# Minibinder changes at an acidic face of glycine cleavage system H protein

A phenylalanine stands out among the glutamates and aspartates on one face of the target, the glycine cleavage system H protein of a Bacillota bacterium. A 68-residue minibinder is modelled against this face. All structures and binding effects described here are computed predictions, not experimental findings.

Target sequence: MYPEELNYHKEHTWVKKEGNEALIGITKYAVEQLGEILFVEMPDEDDDIEKGEEFGVVESSKVASDLIAPISGELLEINEDVEDDPDLLSEAPYDSWIIKVKIEDEEEFESLLESKDYKAQLD

Starting binder: MRRRLERRKRRLRRDYRRLRALVRRFQRRYLGEDDGSPEARAILKSAFSALRSLKKAYRAIRRILRRQ

In silico complex, binder last:
């Protein structure tokens, strides 16, 4: 299940555009690969978000996986509910945004994968 | 009060970084040895709970300092 209103990065993050801002989270595929999620390391208040670079880490009982930024932007907010209760990512990955950014480069957003293209590359 | 809060904020960040590094070393060891044991998982959960508490304290102090 990969909502059609979202855009996707090959490293399994999704983007929901809201004007000049965007919410970023991880896909159901990422959640399934991780297993039980124990911790989410959020970016620091000073961090700029750069496309293709890590902005945080998801820790499970099996593996640590870098969170790769799908677009560049100014960090506006972290989702403290997700930080406090990482199980939200497993329960409702598309409702559980991790960070909110102000979009820096609209062309980066336009280069993201649509749902069908993201799904096709998984298999 | 401001100087004391600044000192506490720096101490919390240092303690967070130290604990984070220890958790990473523990995880690397268990990733190399098929280790989903209940005991290892309990240790990780406890350590991550401590990390969350440290981060919350850090942010609370930062919020107070930024209002000034």
């Amino acid at each position: 299940m990969y909502p059609e209103e979202l855009n996707y990065h090959k490293e399994h993050t999704w983007v929901k555009k809201e004007g000049n801002e965007a919410l970023i989270g991880i896909t159901k595929y990422a959640v399934e690969q991780l297993g039980e999620i124990l911790f989410v390391e959020m970016p620091d208040e000073d961090d700029d978000i750069e496309k293709g670079e890590e902005f945080g880490v998801v820790e499970s009982s099996k593996v640590a996986s870098d969170l790769i930024a799908p677009i560049s932007g100014e960090l506006l907010e972290i989702n403290e509910d997700v930080e406090d209760d990482p199980d939200l990512l497993s329960e409702a990955p598309y409702d559980s945004w991790i960070i909110k950014v102000k979009i820096e480069d609209e062309e980066e957003f336009e280069s993201l994968l649509e749902s069908k293209d993201y799904k096709a590359q998984l298999d | 009060m401001r100087r004391r809060l600044e000192r506490r904020k720096r101490r919390l960040r240092r303690d967070y970084r130290r604990l984070r590094a220890l958790v990473r070393r523990f995880q690397r060891r268990y990733l190399g040895e098929d280790d989903g044991s209940p005991e290892a998982r309990a240790i990780l959960k406890s350590a991550f709970s401590a990390l969350r508490s440290l981060k919350k304290a850090y942010r609370a102090i930062r919020r107070i300092l930024r209002r000034q």

The phenylalanine, target F39, lies on a strand beside L38 and meets binder Y16 from helix 1 and F48, L51 and R52 from helix 2. Helix 1 also faces target E59 and the S61–V63 loop, while helix 2 reaches target D44, E45, E83 and D84. Each mutant is built on the current lead, initially the starting binder, and compared with it.

## The strand surface and its acidic border

With Y16H in helix 1 and K55R and R59K in helix 2, interaction with the target is predicted to be disfavoured. In the lead, Y16 rests on target F39, R59 forms a salt bridge with target E83, and K55 only grazes the surface. The mutant has no reliable placement, so reduced cover of F39 or a shorter reach to E83 are only possible explanations.

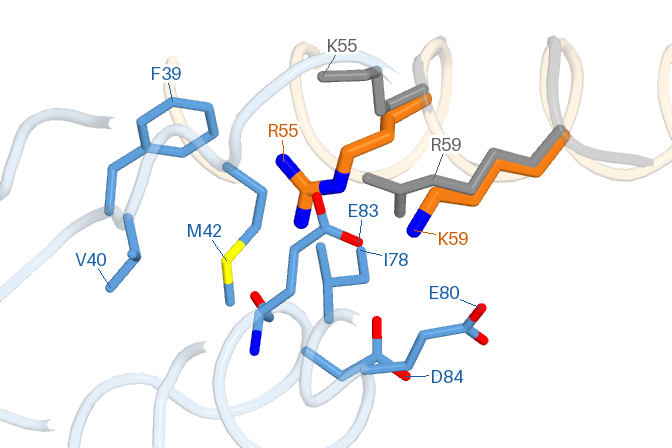
K55R and R59K, laid onto the earlier pose near target M42, E83 and D84, with old side chains gray, new ones orange and target residues blue. Throughout, dashed lines are the polar contacts of just the one model drawn; some don't hold up in repeat predictions, and the text doesn't count them.

With K45V and K55E introduced in helix 2, predicted affinity falls. Binder K45 normally pairs with target E36 and lies against L38. No dependable complex emerges, but valine cannot keep that salt bridge, and E55 may be repelled by target D44 and E83.

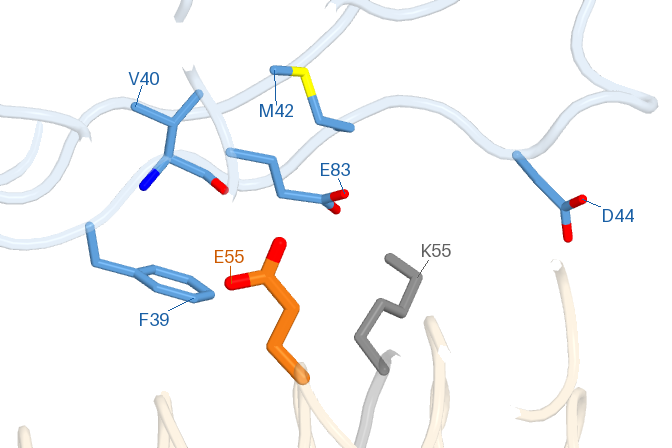
K55E beside target M42, D44 and E83.

For F48Y and Y58F, both in helix 2, the computed verdict is inconsequential. Y48 keeps the phenylalanine's packing on target L38 and F39 but loses E59, suggesting that either ring can cover this nonpolar patch. Binder Y58 only brushes target E45, and F58 has no lasting partner. The lead is retained.

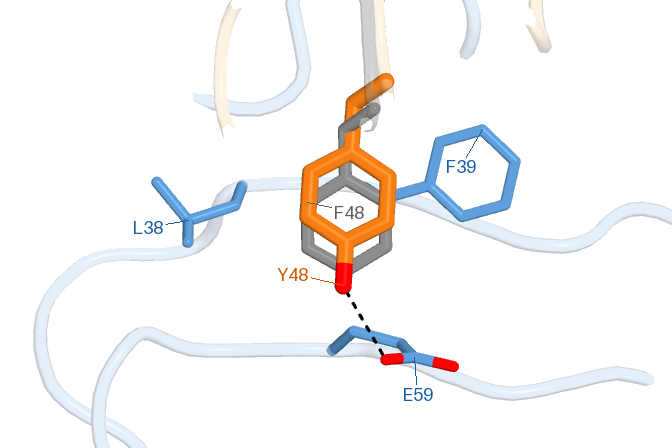
F48Y with target L38, F39 and E59.

Under Q27F in helix 1 with K55I and R66H in helix 2, predicted binding is essentially unaffected. F27 gives up hydrogen bonds to target E59 and the S60 backbone, and H66 gives up a salt bridge to target E45. New contacts may compensate: I55 settles on target F39, and binder R13 and R17 gain salt bridges to target D46 and D44. The changes are not kept.

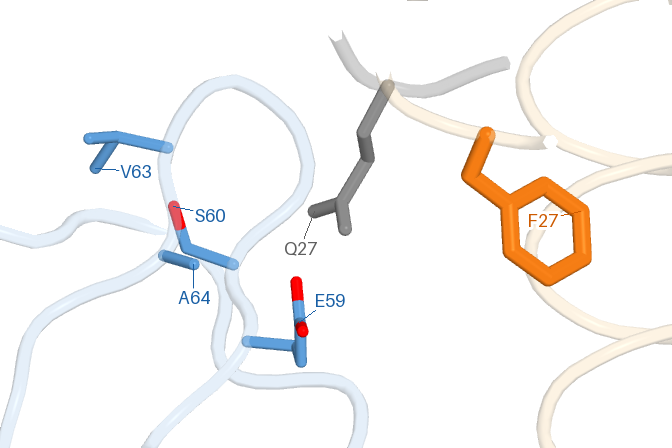
Q27F near target E59, S60 and V63.

## Target E59 and the neighbouring surface

With R24N and Q27N in helix 1 and R66K in helix 2, modelled affinity drops. Binder R24 and Q27 both engage target E59 in the lead, and R66 engages target E45. The mutant cannot be placed with confidence, though two short, neutral asparagines plausibly leave E59 without its partners.

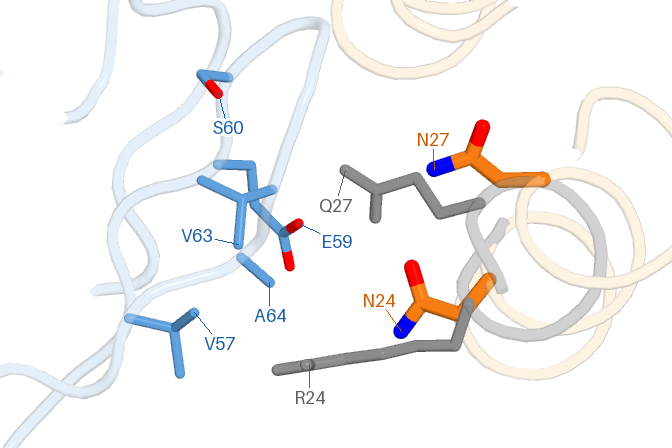
Q27N and R24N, laid onto the earlier pose near target E59 and S60.

The combination of L31E in helix 1 with R52I and K55V in helix 2 is judged detrimental to predicted binding. Binder L31 originally touches target V63, while R52 hydrogen-bonds to the target L38 backbone and lies against F39 and D84. Isoleucine cannot supply that bond, and glutamate is a poor match for valine, but the uncertain structure leaves the cause open.

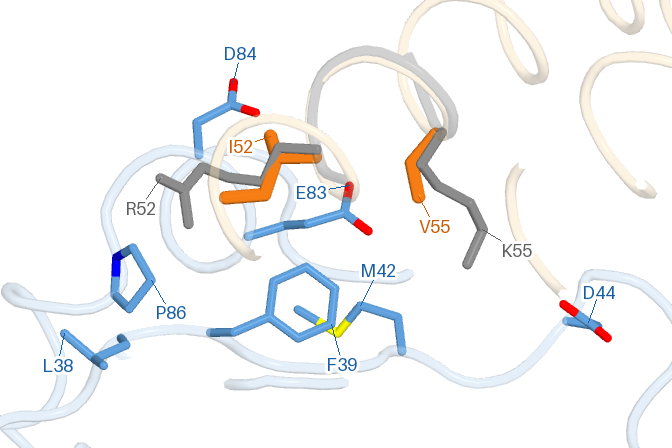
R52I and K55V, laid onto the earlier pose near target L38, F39 and D84.

Under R24Y in helix 1 and F48A in helix 2, the interaction is expected to weaken. Tyrosine cannot reproduce the salt bridge to target E59, and alanine removes the ring covering target L38 and F39. Either loss could matter, and no trustworthy model distinguishes them.

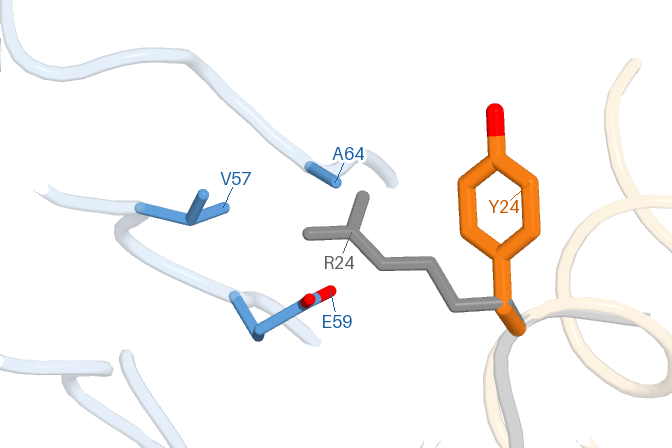
R24Y, laid onto the earlier pose near target V57, E59 and A64.

With Q27R in helix 1 and Y58R in helix 2, predicted affinity rises sharply. R27 replaces the glutamine's hydrogen bond to target E59 with a salt bridge, bonds to the backbone of target S60 and K62, and lies against V63. R58 trades a glancing contact with target E45 for a salt bridge to D44. Arginine's reach and charge appear to suit both acidic sites, although the two contributions are not separated. This mutant becomes the current lead.

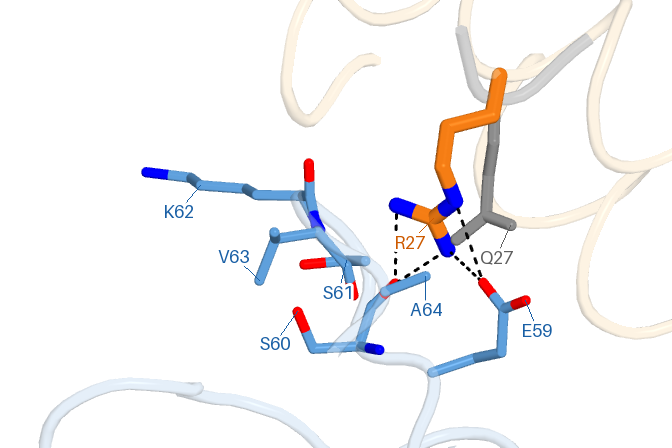
Q27R with target E59 and the S60–A64 segment.

## The loops on either side of the site

For R41M and K55R in helix 2, the computed verdict is beneficial. M41 exchanges a salt bridge with target E36 for packing on S61. Binder K55 in the lead bonds to the target M42 backbone and pairs with D44, whereas R55 bridges D44 and E83, probably helped by its broader charged group. K55R also appeared in the first, less favourable mutant, so its setting or accompanying changes evidently matter. Both changes pass into the current lead.

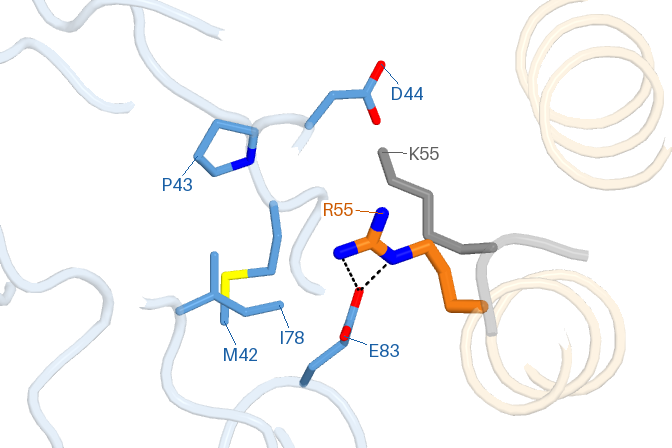
K55R among target M42, D44 and E83.

With R24M in helix 1 and M41S in helix 2, interaction is predicted to be strongly disfavoured. Binder R24 pairs with target E41 in this lead, while M24 merely rests against target E59. S41 loses the methionine's contact with target S61. As with asparagine and tyrosine, removing the charge at binder position 24 accompanies a setback, though never as a lone change.

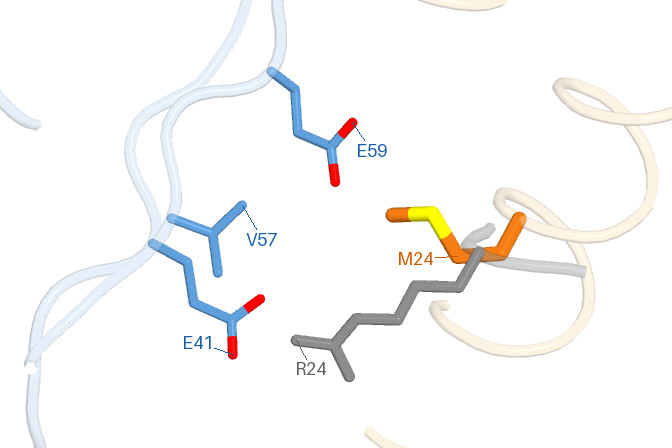
R24M near target E41, V57 and E59.

With K9N and R13Y in helix 1 and K56N in helix 2, modelled affinity falls steeply. Binder K9 loses its salt bridge to target E45, R13 its bridges to target D44 and D46, and K56 its contact with target D84. None of the replacements finds a stable partner. Removing this much positive charge probably weakens attraction to the acidic surface.

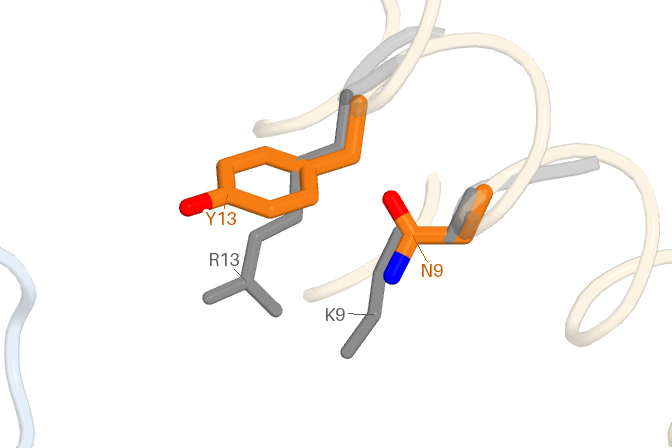
R13Y and K9N, with the old binder laid onto the new pose and no target residue close enough to be drawn.

The helix 1 pair Y16R and R27N proves highly detrimental in the prediction. It removes the ring on target F39 along with the arginine that ties target E59 to the adjacent loop. There is no reliable structure to inspect, but the outcome suggests that positive charge at binder position 16 does not make up for these losses.

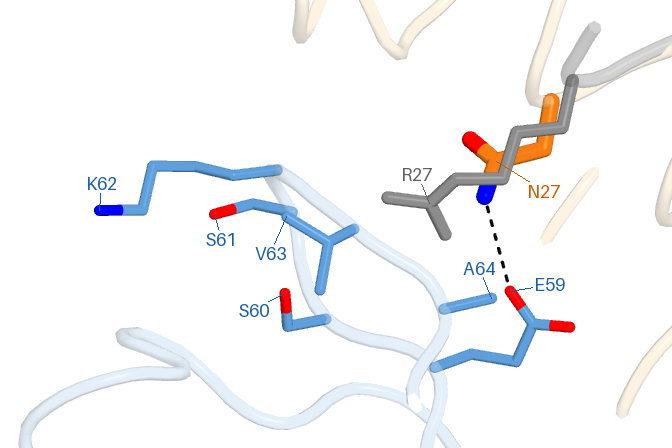
R27N near target E59, S60, S61 and V63.

## The acidic patches along both helices

Under R55E and R59H in helix 2, predicted binding is disfavoured. R55 bridges target D44 and E83, whereas E55 brings a like charge close to E83. H59 still touches target E80 and hydrogen-bonds to E83, but lacks the arginine's salt bridges to E80, E83 and D84. Repulsion and lost charge pairing together offer a likely explanation.

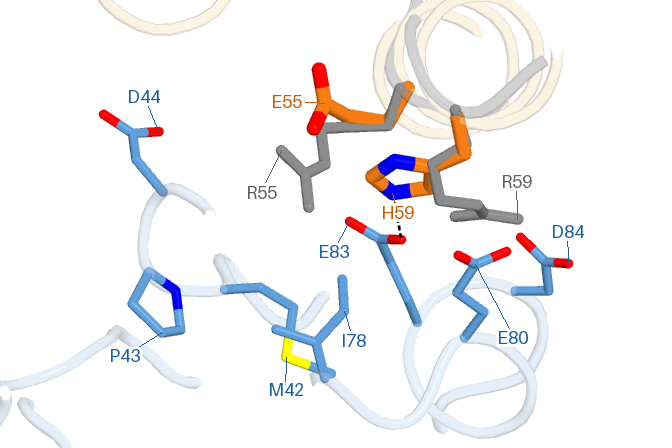
R59H and R55E among target D44, E80, E83 and D84.

With R17K, R20L and L22R introduced in helix 1, predicted affinity rises. K17 drops a salt bridge to target D44. L20 only skims target E41 and E59, where R20 formed salt bridges and also touched F39. Binder position 22 has no persistent contact before or after. Elsewhere, binder Y16 gains packing and a hydrogen bond with target E41, and R24 switches from target E41 to E59. A smaller residue at position 20 may allow this rearrangement, but the contacts do not clearly explain the gain. The mutant becomes the current lead.

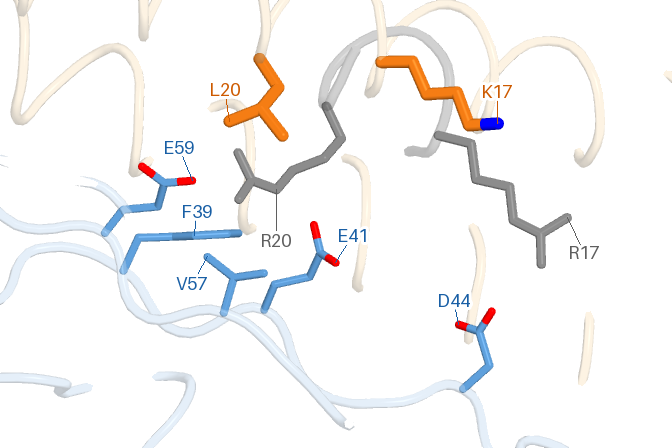
R20L and R17K near target F39, E41, D44 and E59.

For R59E and R63F in helix 2, the computed verdict is detrimental. Binder position 59 loses its salt bridge to target E83 and now carries a negative charge near target D44 and E45. F63 finds no lasting contact, where R63 paired with target E45 and E80. Neither an acid nor a nonpolar ring seems suited to this cluster of carboxylates.

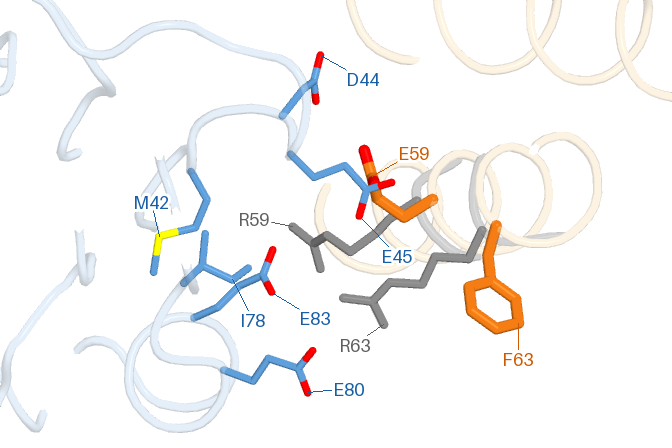
R59E and R63F near target D44, E45, E80 and E83.

With R27L in helix 1 and R62G in helix 2, the interaction is expected to be far weaker. L27 only grazes target L38, E59 and S60, losing the arginine's salt bridge and backbone hydrogen bonds. G62 gives up salt bridges to target D44 and D46 and may also loosen the helix. The mutant thus appears to lose its hold on both sides of the site.

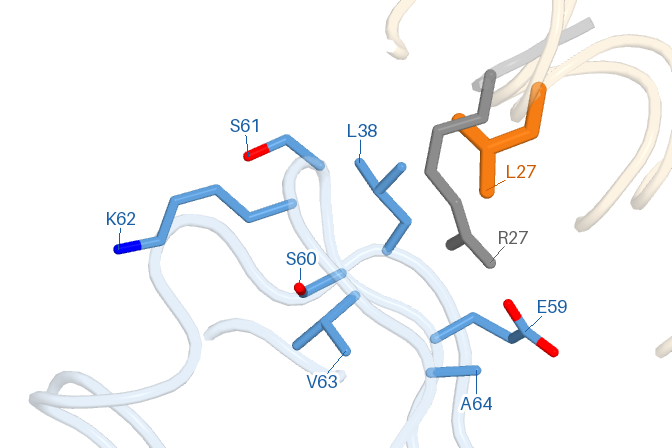
R27L near target E59, S60, K62 and V63.

## The interface as a whole

The best design carries R17K, R20L, L22R, Q27R, R41M, K55R and Y58R. It is predicted to bind far better than the starting binder, with a confidently modelled interface.

Final binder: MRRRLERRKRRLRRDYKRLLARVRRFRRRYLGEDDGSPEAMAILKSAFSALRSLRKARRAIRRILRRQ

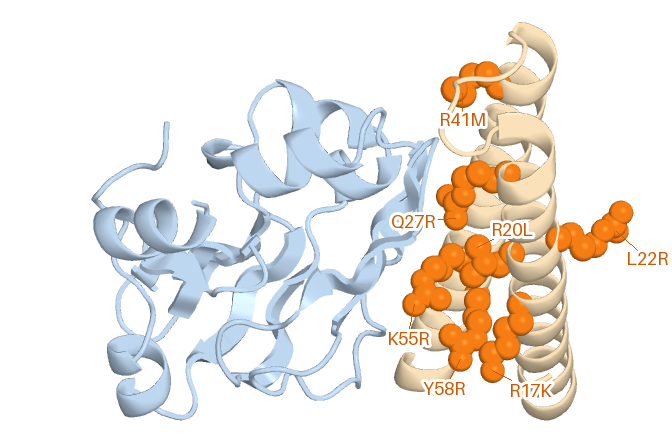
The final complex, with the target pale blue, the binder pale orange and side chains that differ from the start as orange spheres.

The predictions favour a nonpolar centre flanked by long, positively charged side chains, although every mutant combines changes and so each positional preference is an inference. Target L38 and F39 are covered by binder Y16, L44, F48 and L51, with aromatic rings preferred at 16 and 48. Binder K45 and R52 border this patch, pairing with target E36 and bonding to the L38 backbone, respectively.

On one side, target E59 is best served by arginines at binder positions 24 and 27. The latter also bonds to the loop backbone, while binder M41 rests on target S61. On the other side, arginines at binder positions 55, 58, 59, 62 and 63 meet target D44, E45, D46, E80 and E83. Binder R66 adds to this network, though a mutant lacking it holds steady.

Not every salt bridge appears necessary, since the best design gives up those of binder R17 and R20. The predictions do argue against acids at binder positions 55 and 59, small or neutral replacements for R24 and R27, loss of the central rings, and removal of several positive charges at once.